Client: The target is a DNA gyrase inhibitor from Bacillales: MKIKIENLPNYHIAYVRQVGPYGPQNAQTMGKLKNWAKDNNLLHEKAIILGIAQDHPDTTPPEKCRYDACLVISNNYEIDEAVSKSELPGGKYAIYKVKHTAEDIQQAWDEIFTELLNSGYQIDDRSIFERYSIELVEQDYCEICVPVK

The starting binder is: MKTKEELRKMSPEEILEYMREHFERFVERLRARGLDSPDTIFMVRRIAMAFYIKLLSEVLSEENQ

Backbone model:
């Protein structure tokens, strides 16, 4: 699998935060975000949805784990009380396009480990996230976005 | 999990194997709590691997001269 390097702009995001064990609830949280985006006419062809886990599942009590389902919005968009607003730092990211299946995502992580061992890229302190565009999701793909220096 | 100092004493291959083994022990703890549905394990693996890959990158880039 070949990596793609992108320089991303700062993302302004509207997000729904889940606090609790990672698992099937993450899909419910993403559903809430998508419903909000649909109700506000924000699920257009170029909409970008992100999934960001904020806490290490191994070392964080399950009841304290935070997962953010995010929609990229314009800087000036006025949100309502159903979501929160924040920014995600831009900069250089290594983008791994992968089919959204358990098997293919597991394989993608093995390849990412191997690429880091063989490459000159160093992971930056910014968040690793999954990115979903309408076009990619229609083809059963997502992107794993790894911040690099 | 081992500290960064302990991990720096290991080869990259040993670190990767340790992280795989550590994750599987974590899965067994989830299983003991009944939190091991396929959907849960799928989500947790994706998230844990992101954090493990960050740790590996920190260990590899902080070379002791």
């Amino acid at each position: 699998m070949k990596i793609k390097i992108e320089n991303l702009p700062n993302y302004h995001i509207a997000y729904v935060r889940q606090v609790g064990p990672y698992g099937p609830q993450n899909a419910q949280t993403m559903g809430k975000l998508k419903n909000w985006a649909k109700d506000n006419n924000l699920l257009h062809e170029k909409a970008i949805i992100l999934g960001i886990a904020q806490d290490h599942p191994d070392t964080t009590p399950p009841e304290k784990c935070r997962y953010d389902a995010c929609l990229v919005i314009s800087n000036n968009y006025e949100i309502d009380e159903a979501v929160s607003k924040s920014e995600l730092p831009g900069g250089k990211y290594a983008i791994y396009k992968v089919k959204h299946t358990a098997e293919d995502i597991q394989q993608a992580w093995d390849e990412i480990f191997t690429e880091l061992l063989n490459s000159g890229y160093q992971i930056d302190d910014r968040s690793i996230f999954e990115r979903y565009s309408i076009e990619l999701v229609e083809q059963d793909y997502c992107e794993i976005c790894v911040p690099v220096k | 999990m081992k500290t960064k100092e302990e991990l720096r004493k290991m080869s990259p291959e040993e670190i990767l194997e340790y992280m795989r083994e550590h994750f599987e022990r974590f899965v067994e703890r989830l299983r003991a709590r009944g939190l091991d549905s396929p959907d849960t394990i799928f989500m947790v693996r994706r998230i844990a691997m992101a954090f493990y890959i960050k740790l590996l990158s920190e260990v590899l880039s902080e070379e002791n001269q």

Consultant: All structures and binding effects discussed here are computed predictions, not measurements.

Client: The first mutant has leucine in place of the binder's Ala50, which touches the target's Trp109 and Ile128. Is my colleague right to expect poorer binding?

Consultant: No, predicted binding is comparable. Leucine keeps Ile128 but leaves Trp109, so extra bulk seems to buy nothing. The starting design remains the template, our best so far.

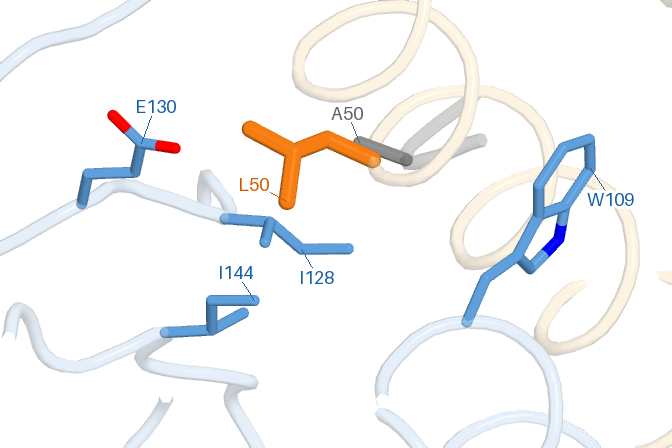
Leucine replacing Ala50 near Trp109 and Ile128, with the old side chain gray, the new one orange and target residues blue. Each close-up shows one of several predicted models, with close polar atoms joined by dashes; the text counts only contacts that most of the models share.

Client: Binder Thr40 rests against target Gly23. Does tryptophan in its place help or hurt?

Consultant: It hurts, in the prediction. The ring reaches the target's Tyr22, Gly23 and Pro24, but binder Phe42 and Met43 lose contacts, suggesting that its bulk displaces its neighbors.

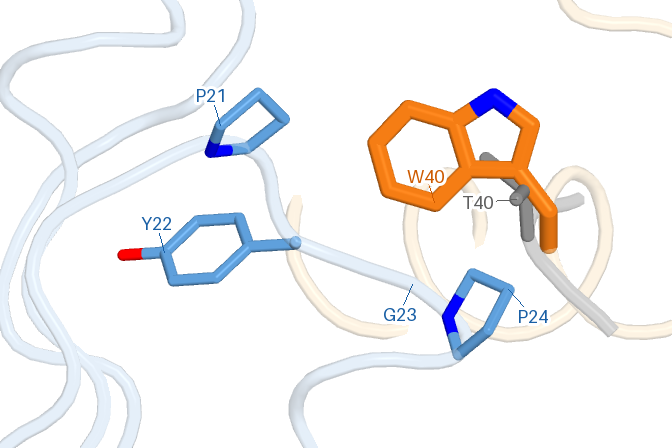
Tryptophan replacing Thr40, beside target Tyr22, Gly23 and Pro24.

Client: Is asparagine in place of Phe51, which lies against the target's Asp55, His56 and Pro57, an upgrade?

Consultant: No, it's a predicted downgrade. Only His56 stays in contact. A small polar group probably cannot cover this loop as a broad ring does.

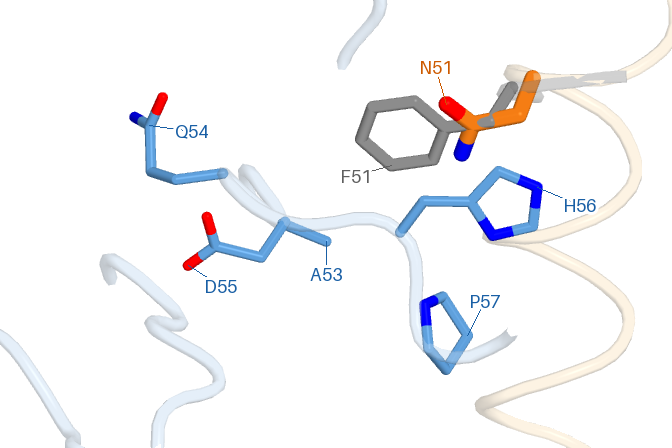
Asparagine replacing Phe51, with target Asp55, His56 and Pro57.

Client: Ile47 nestles among the target's Tyr22, Ala53 and Pro57. My colleague thinks asparagine in its place weakens binding. Is that true?

Consultant: Yes, predicted binding is far poorer, and no reliable bound arrangement emerges. That leaves no new contacts to read, but burying a polar amide in this hydrophobic patch is probably costly.

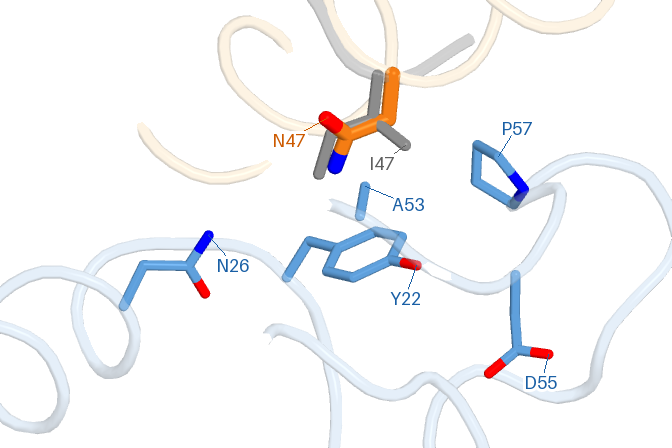
Asparagine replacing Ile47, with target Tyr22, Ala53 and Pro57.

Client: Leu60 only grazes target Leu117. Does glutamate in its place help or hurt?

Consultant: Neither, as modelled. Glutamate merely brushes the target's Tyr121 and Ile123, so this position seems peripheral enough to tolerate a charge. The template stays.

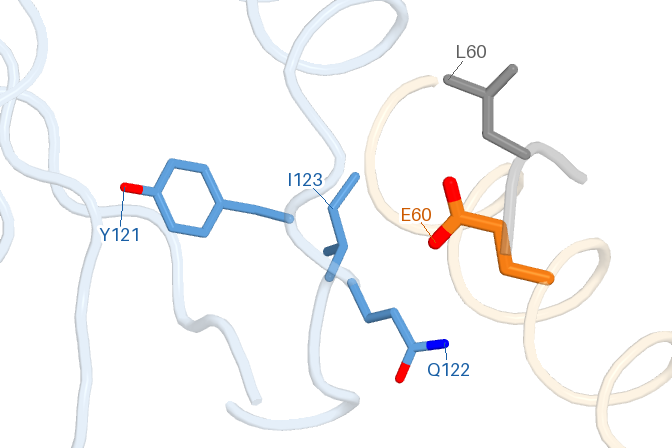
Glutamate replacing Leu60 near target Tyr121 and Ile123, with the old binder overlaid on the new pose.

Client: Is glutamate in place of Phe51, the ring on target Asp55, His56 and Pro57, an upgrade?

Consultant: No, it's a large predicted downgrade. Like asparagine, it touches only His56. It likely suffers the same lost packing, plus repulsion from nearby Asp55.

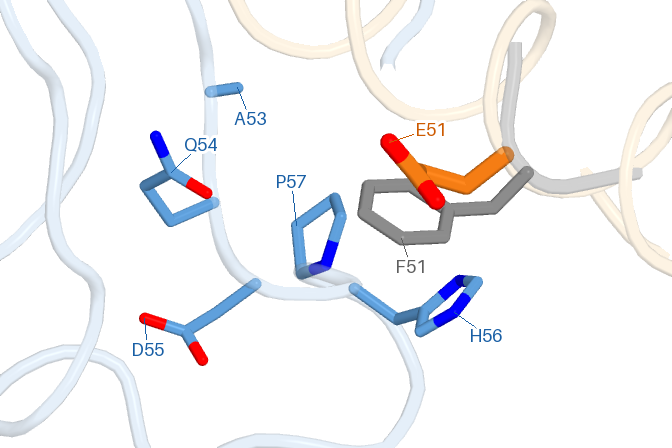
Glutamate replacing Phe51, with target Asp55, His56 and Pro57.

Client: Phe42 meets the target's Thr101, Ala102 and Ile105. With leucine in its place, does the mutant bind more poorly, as my colleague suspects?

Consultant: No, computed binding is similar. Leucine reaches the same residues, so a nonpolar side chain seems sufficient without a ring. The template keeps phenylalanine.

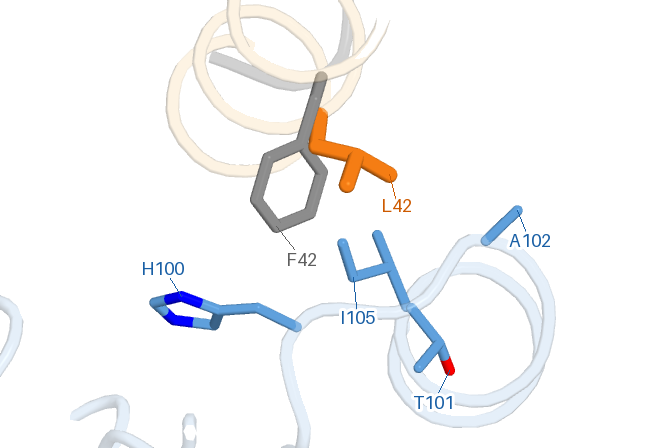
Leucine replacing Phe42, with target Thr101, Ala102 and Ile105.

Client: Met49 leans on target Trp109. Does phenylalanine in its place help or hurt?

Consultant: It is predicted to help, and this mutant becomes the template. Phenylalanine keeps Trp109 and adds the target's Gln106. A rigid aromatic ring plausibly covers this helix face better than flexible methionine.

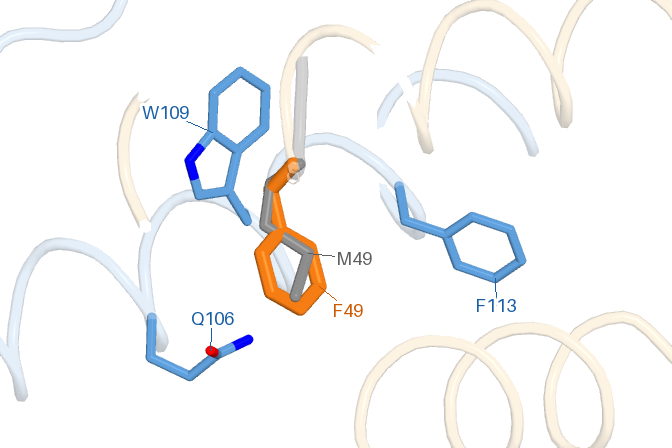
Phenylalanine replacing Met49, with target Gln106 and Trp109.

Client: Arg46 touches target Ile105, forms a salt bridge with Glu130 and hydrogen-bonds to Tyr132. Is methionine in its place an upgrade?

Consultant: No, the prediction is a steep downgrade. Methionine contacts the target's Ile105, Glu130 and Ile144, but the polar bonds vanish, and binder Arg29 also loses its salt bridge to target Asp58. Leaving Glu130 without a positive partner is the likely cause.

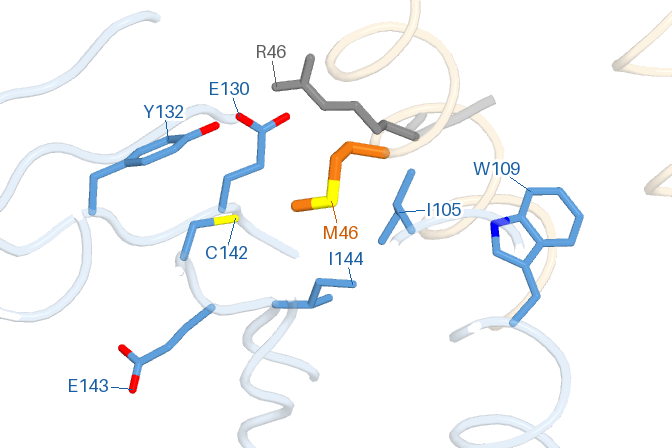
Methionine replacing Arg46, with target Ile105, Glu130, Tyr132 and Ile144.

Client: Arg45 hydrogen-bonds to target Gln106. My colleague expects tyrosine in its place to bind more poorly. Does it?

Consultant: Yes, much more poorly in the model. Tyrosine lies against target Ile105 instead, and binder Phe26, Phe42 and Met43 each lose contacts. Arginine's flexible reach and hydrogen bond may help seat the helix.

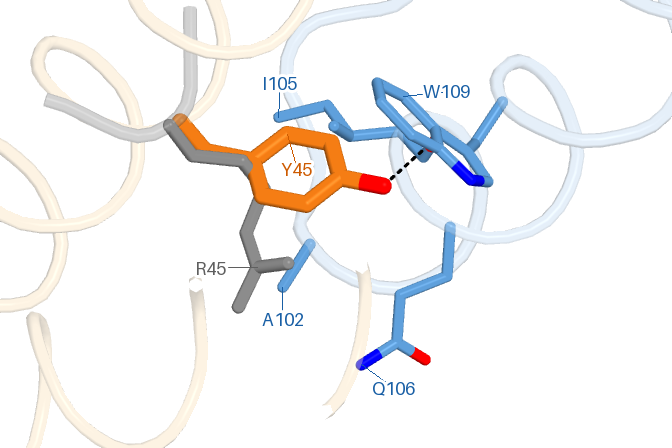
Tyrosine replacing Arg45, with target Ile105 and Gln106.

Client: Does lysine in place of Arg46, the partner of target Ile105, Glu130 and Tyr132, help or hurt?

Consultant: Neither, by prediction, so arginine stays. Lysine loses the Tyr132 bond but keeps Ile105 and the Glu130 salt bridge, and hydrogen-bonds to the target's His100 and Trp109. Positive charge on a long side chain appears to be what matters.

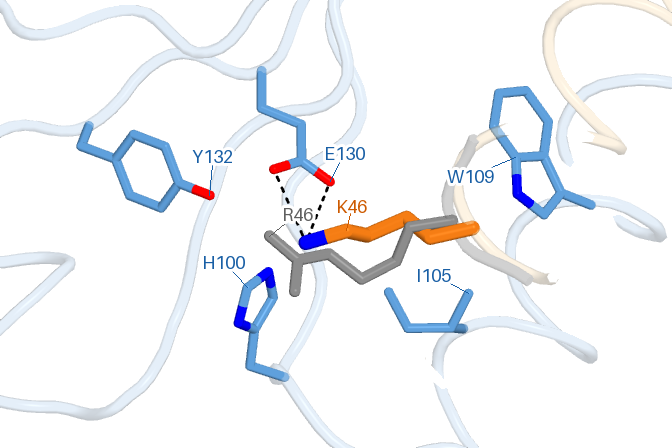
Lysine replacing Arg46, with target His100, Ile105, Trp109 and Glu130.

Client: And is valine in place of Arg46, with its links to those same target residues, an upgrade?

Consultant: No, it's a modelled downgrade. Valine touches Ile105 and Glu130 without a salt bridge, the binder shifts, and its Phe26 leaves target Pro57 and Asp58. Missing charge again fits, though the contacts don't explain why methionine fares worse still.

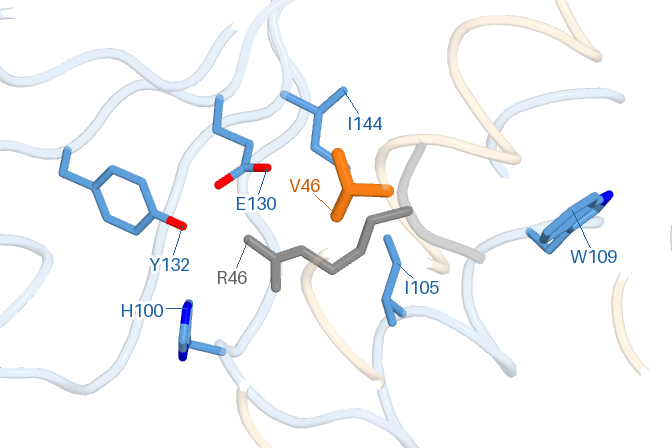
Valine replacing Arg46, with target Ile105, Glu130 and Tyr132.

Client: Is my colleague right that serine in place of Thr40, which sits on target Gly23, weakens binding?

Consultant: No, predicted binding is comparable, and the template is unchanged. Serine just skims the target's Tyr22, Gly23 and Pro24. Staying small and neutral may matter more here than making contact.

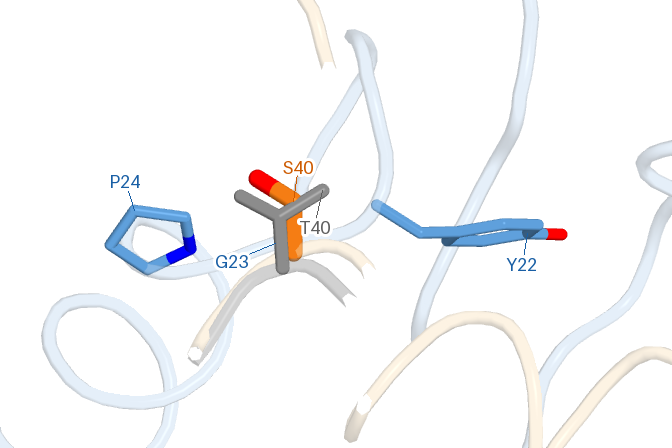
Serine replacing Thr40, with target Tyr22, Gly23 and Pro24.

Client: Leu56 presses on target Phe113. Does isoleucine in its place help or hurt?

Consultant: It helps, as computed, and joins Phe49 in the template. Isoleucine also touches Phe113, while binder Thr40 eases off target Gly23. The contacts don't explain the gain; the different branching may simply fit the ring better.

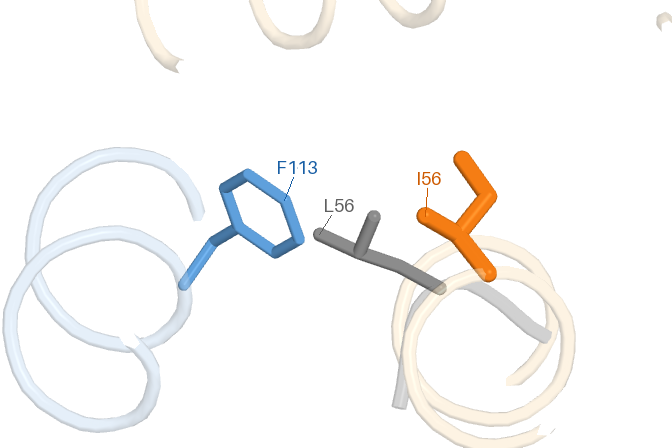
Isoleucine replacing Leu56, against target Phe113.

Client: Thr40 now only skirts the target's Tyr22, Gly23 and Pro24. Is glutamate in its place an upgrade?

Consultant: No, it's predicted to be far worse. Glutamate meets Pro24 and the binder moves, its Leu16 leaving target Asp110 and its Met19 leaving Phe113. Given tryptophan and serine, this spot probably has little room, and an unpaired charge may add to the cost.

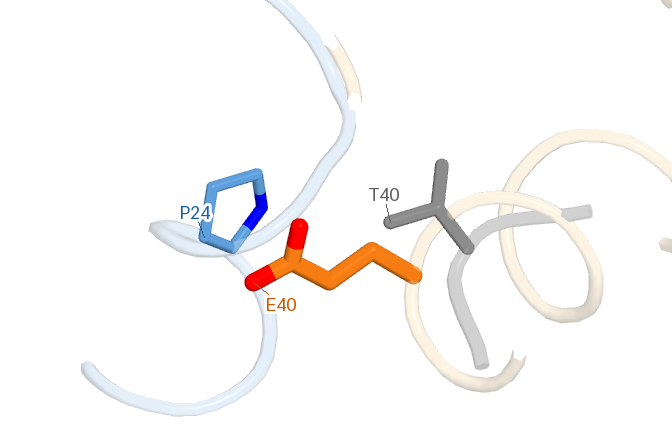
Glutamate replacing Thr40 near target Pro24, with the old binder overlaid on the new pose.

Client: Phe49 contacts target Gln106 and Trp109. My colleague thinks methionine back in its place gives poorer binding. True?

Consultant: Yes, the prediction agrees. Methionine keeps only Trp109, and binder Ile53 loses target Ile123. This supports the idea that the ring's wider coverage is useful, so phenylalanine stays.

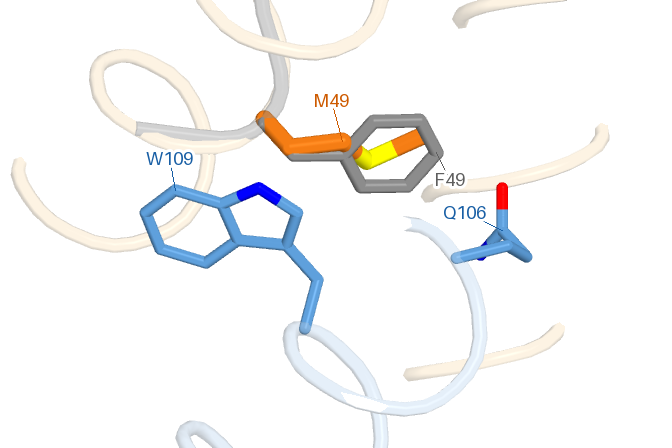
Methionine replacing Phe49, with target Gln106 and Trp109.

Client: Ile53 sits among the target's Trp109, Phe113 and Ile123. Does leucine in its place help or hurt?

Consultant: Neither, in the model, so isoleucine remains. Leucine keeps those partners and adds target Val146, but binder Ile56 loses Phe113. The gain and loss may cancel.

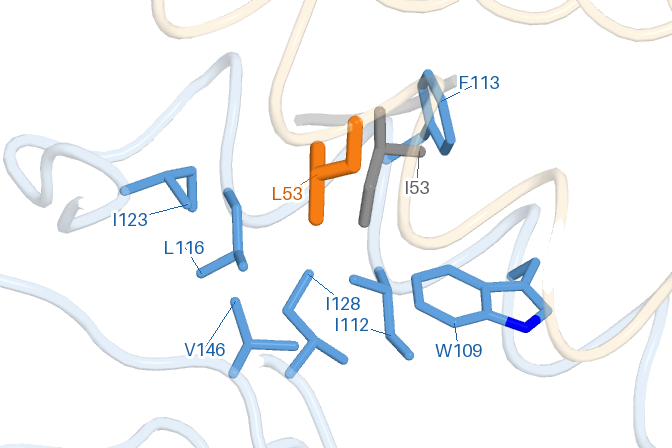
Leucine replacing Ile53, with target Trp109, Phe113, Ile123 and Val146.

Client: Which design comes out best overall?

Consultant: The one with phenylalanine in place of Met49 and isoleucine in place of Leu56. It is predicted to bind far better than the starting design, with a confidently modelled interface: MKTKEELRKMSPEEILEYMREHFERFVERLRARGLDSPDTIFMVRRIAFAFYIKLISEVLSEENQ

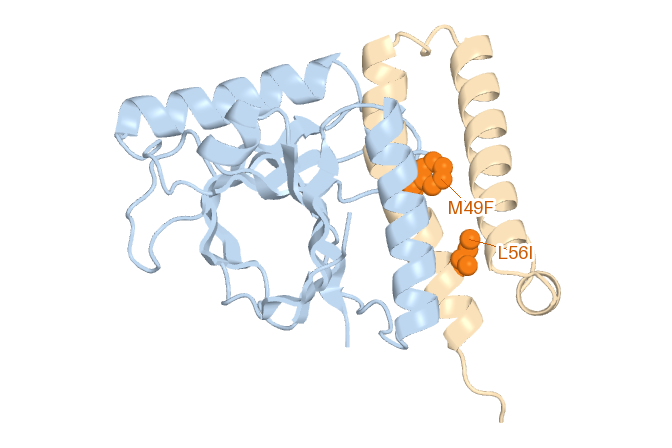
The final complex, with the target pale blue, the binder pale orange and the substituted side chains as orange spheres.

Client: What does this target want from a binder?

Consultant: The predictions favor a hydrophobic face on the binder's third helix. Ile47 fits against the target's Tyr22, Ala53 and Pro57, and Phe51 covers the loop from Asp55 to Pro57. Position 49 does better with phenylalanine than methionine beside target Gln106 and Trp109, and position 56 with isoleucine than leucine against Phe113. Leucine is an acceptable alternative at 42, 50 and 53.

They also favor arginine or lysine at binder position 46 to pair with target Glu130, arginine at 45 for Gln106, and a small neutral residue at 40. Position 60, at the edge, tolerates glutamate. The substitutions to avoid, by these predictions, are polar side chains at 47 or 51, uncharged ones at 46, tyrosine at 45, and bulky or acidic ones at 40.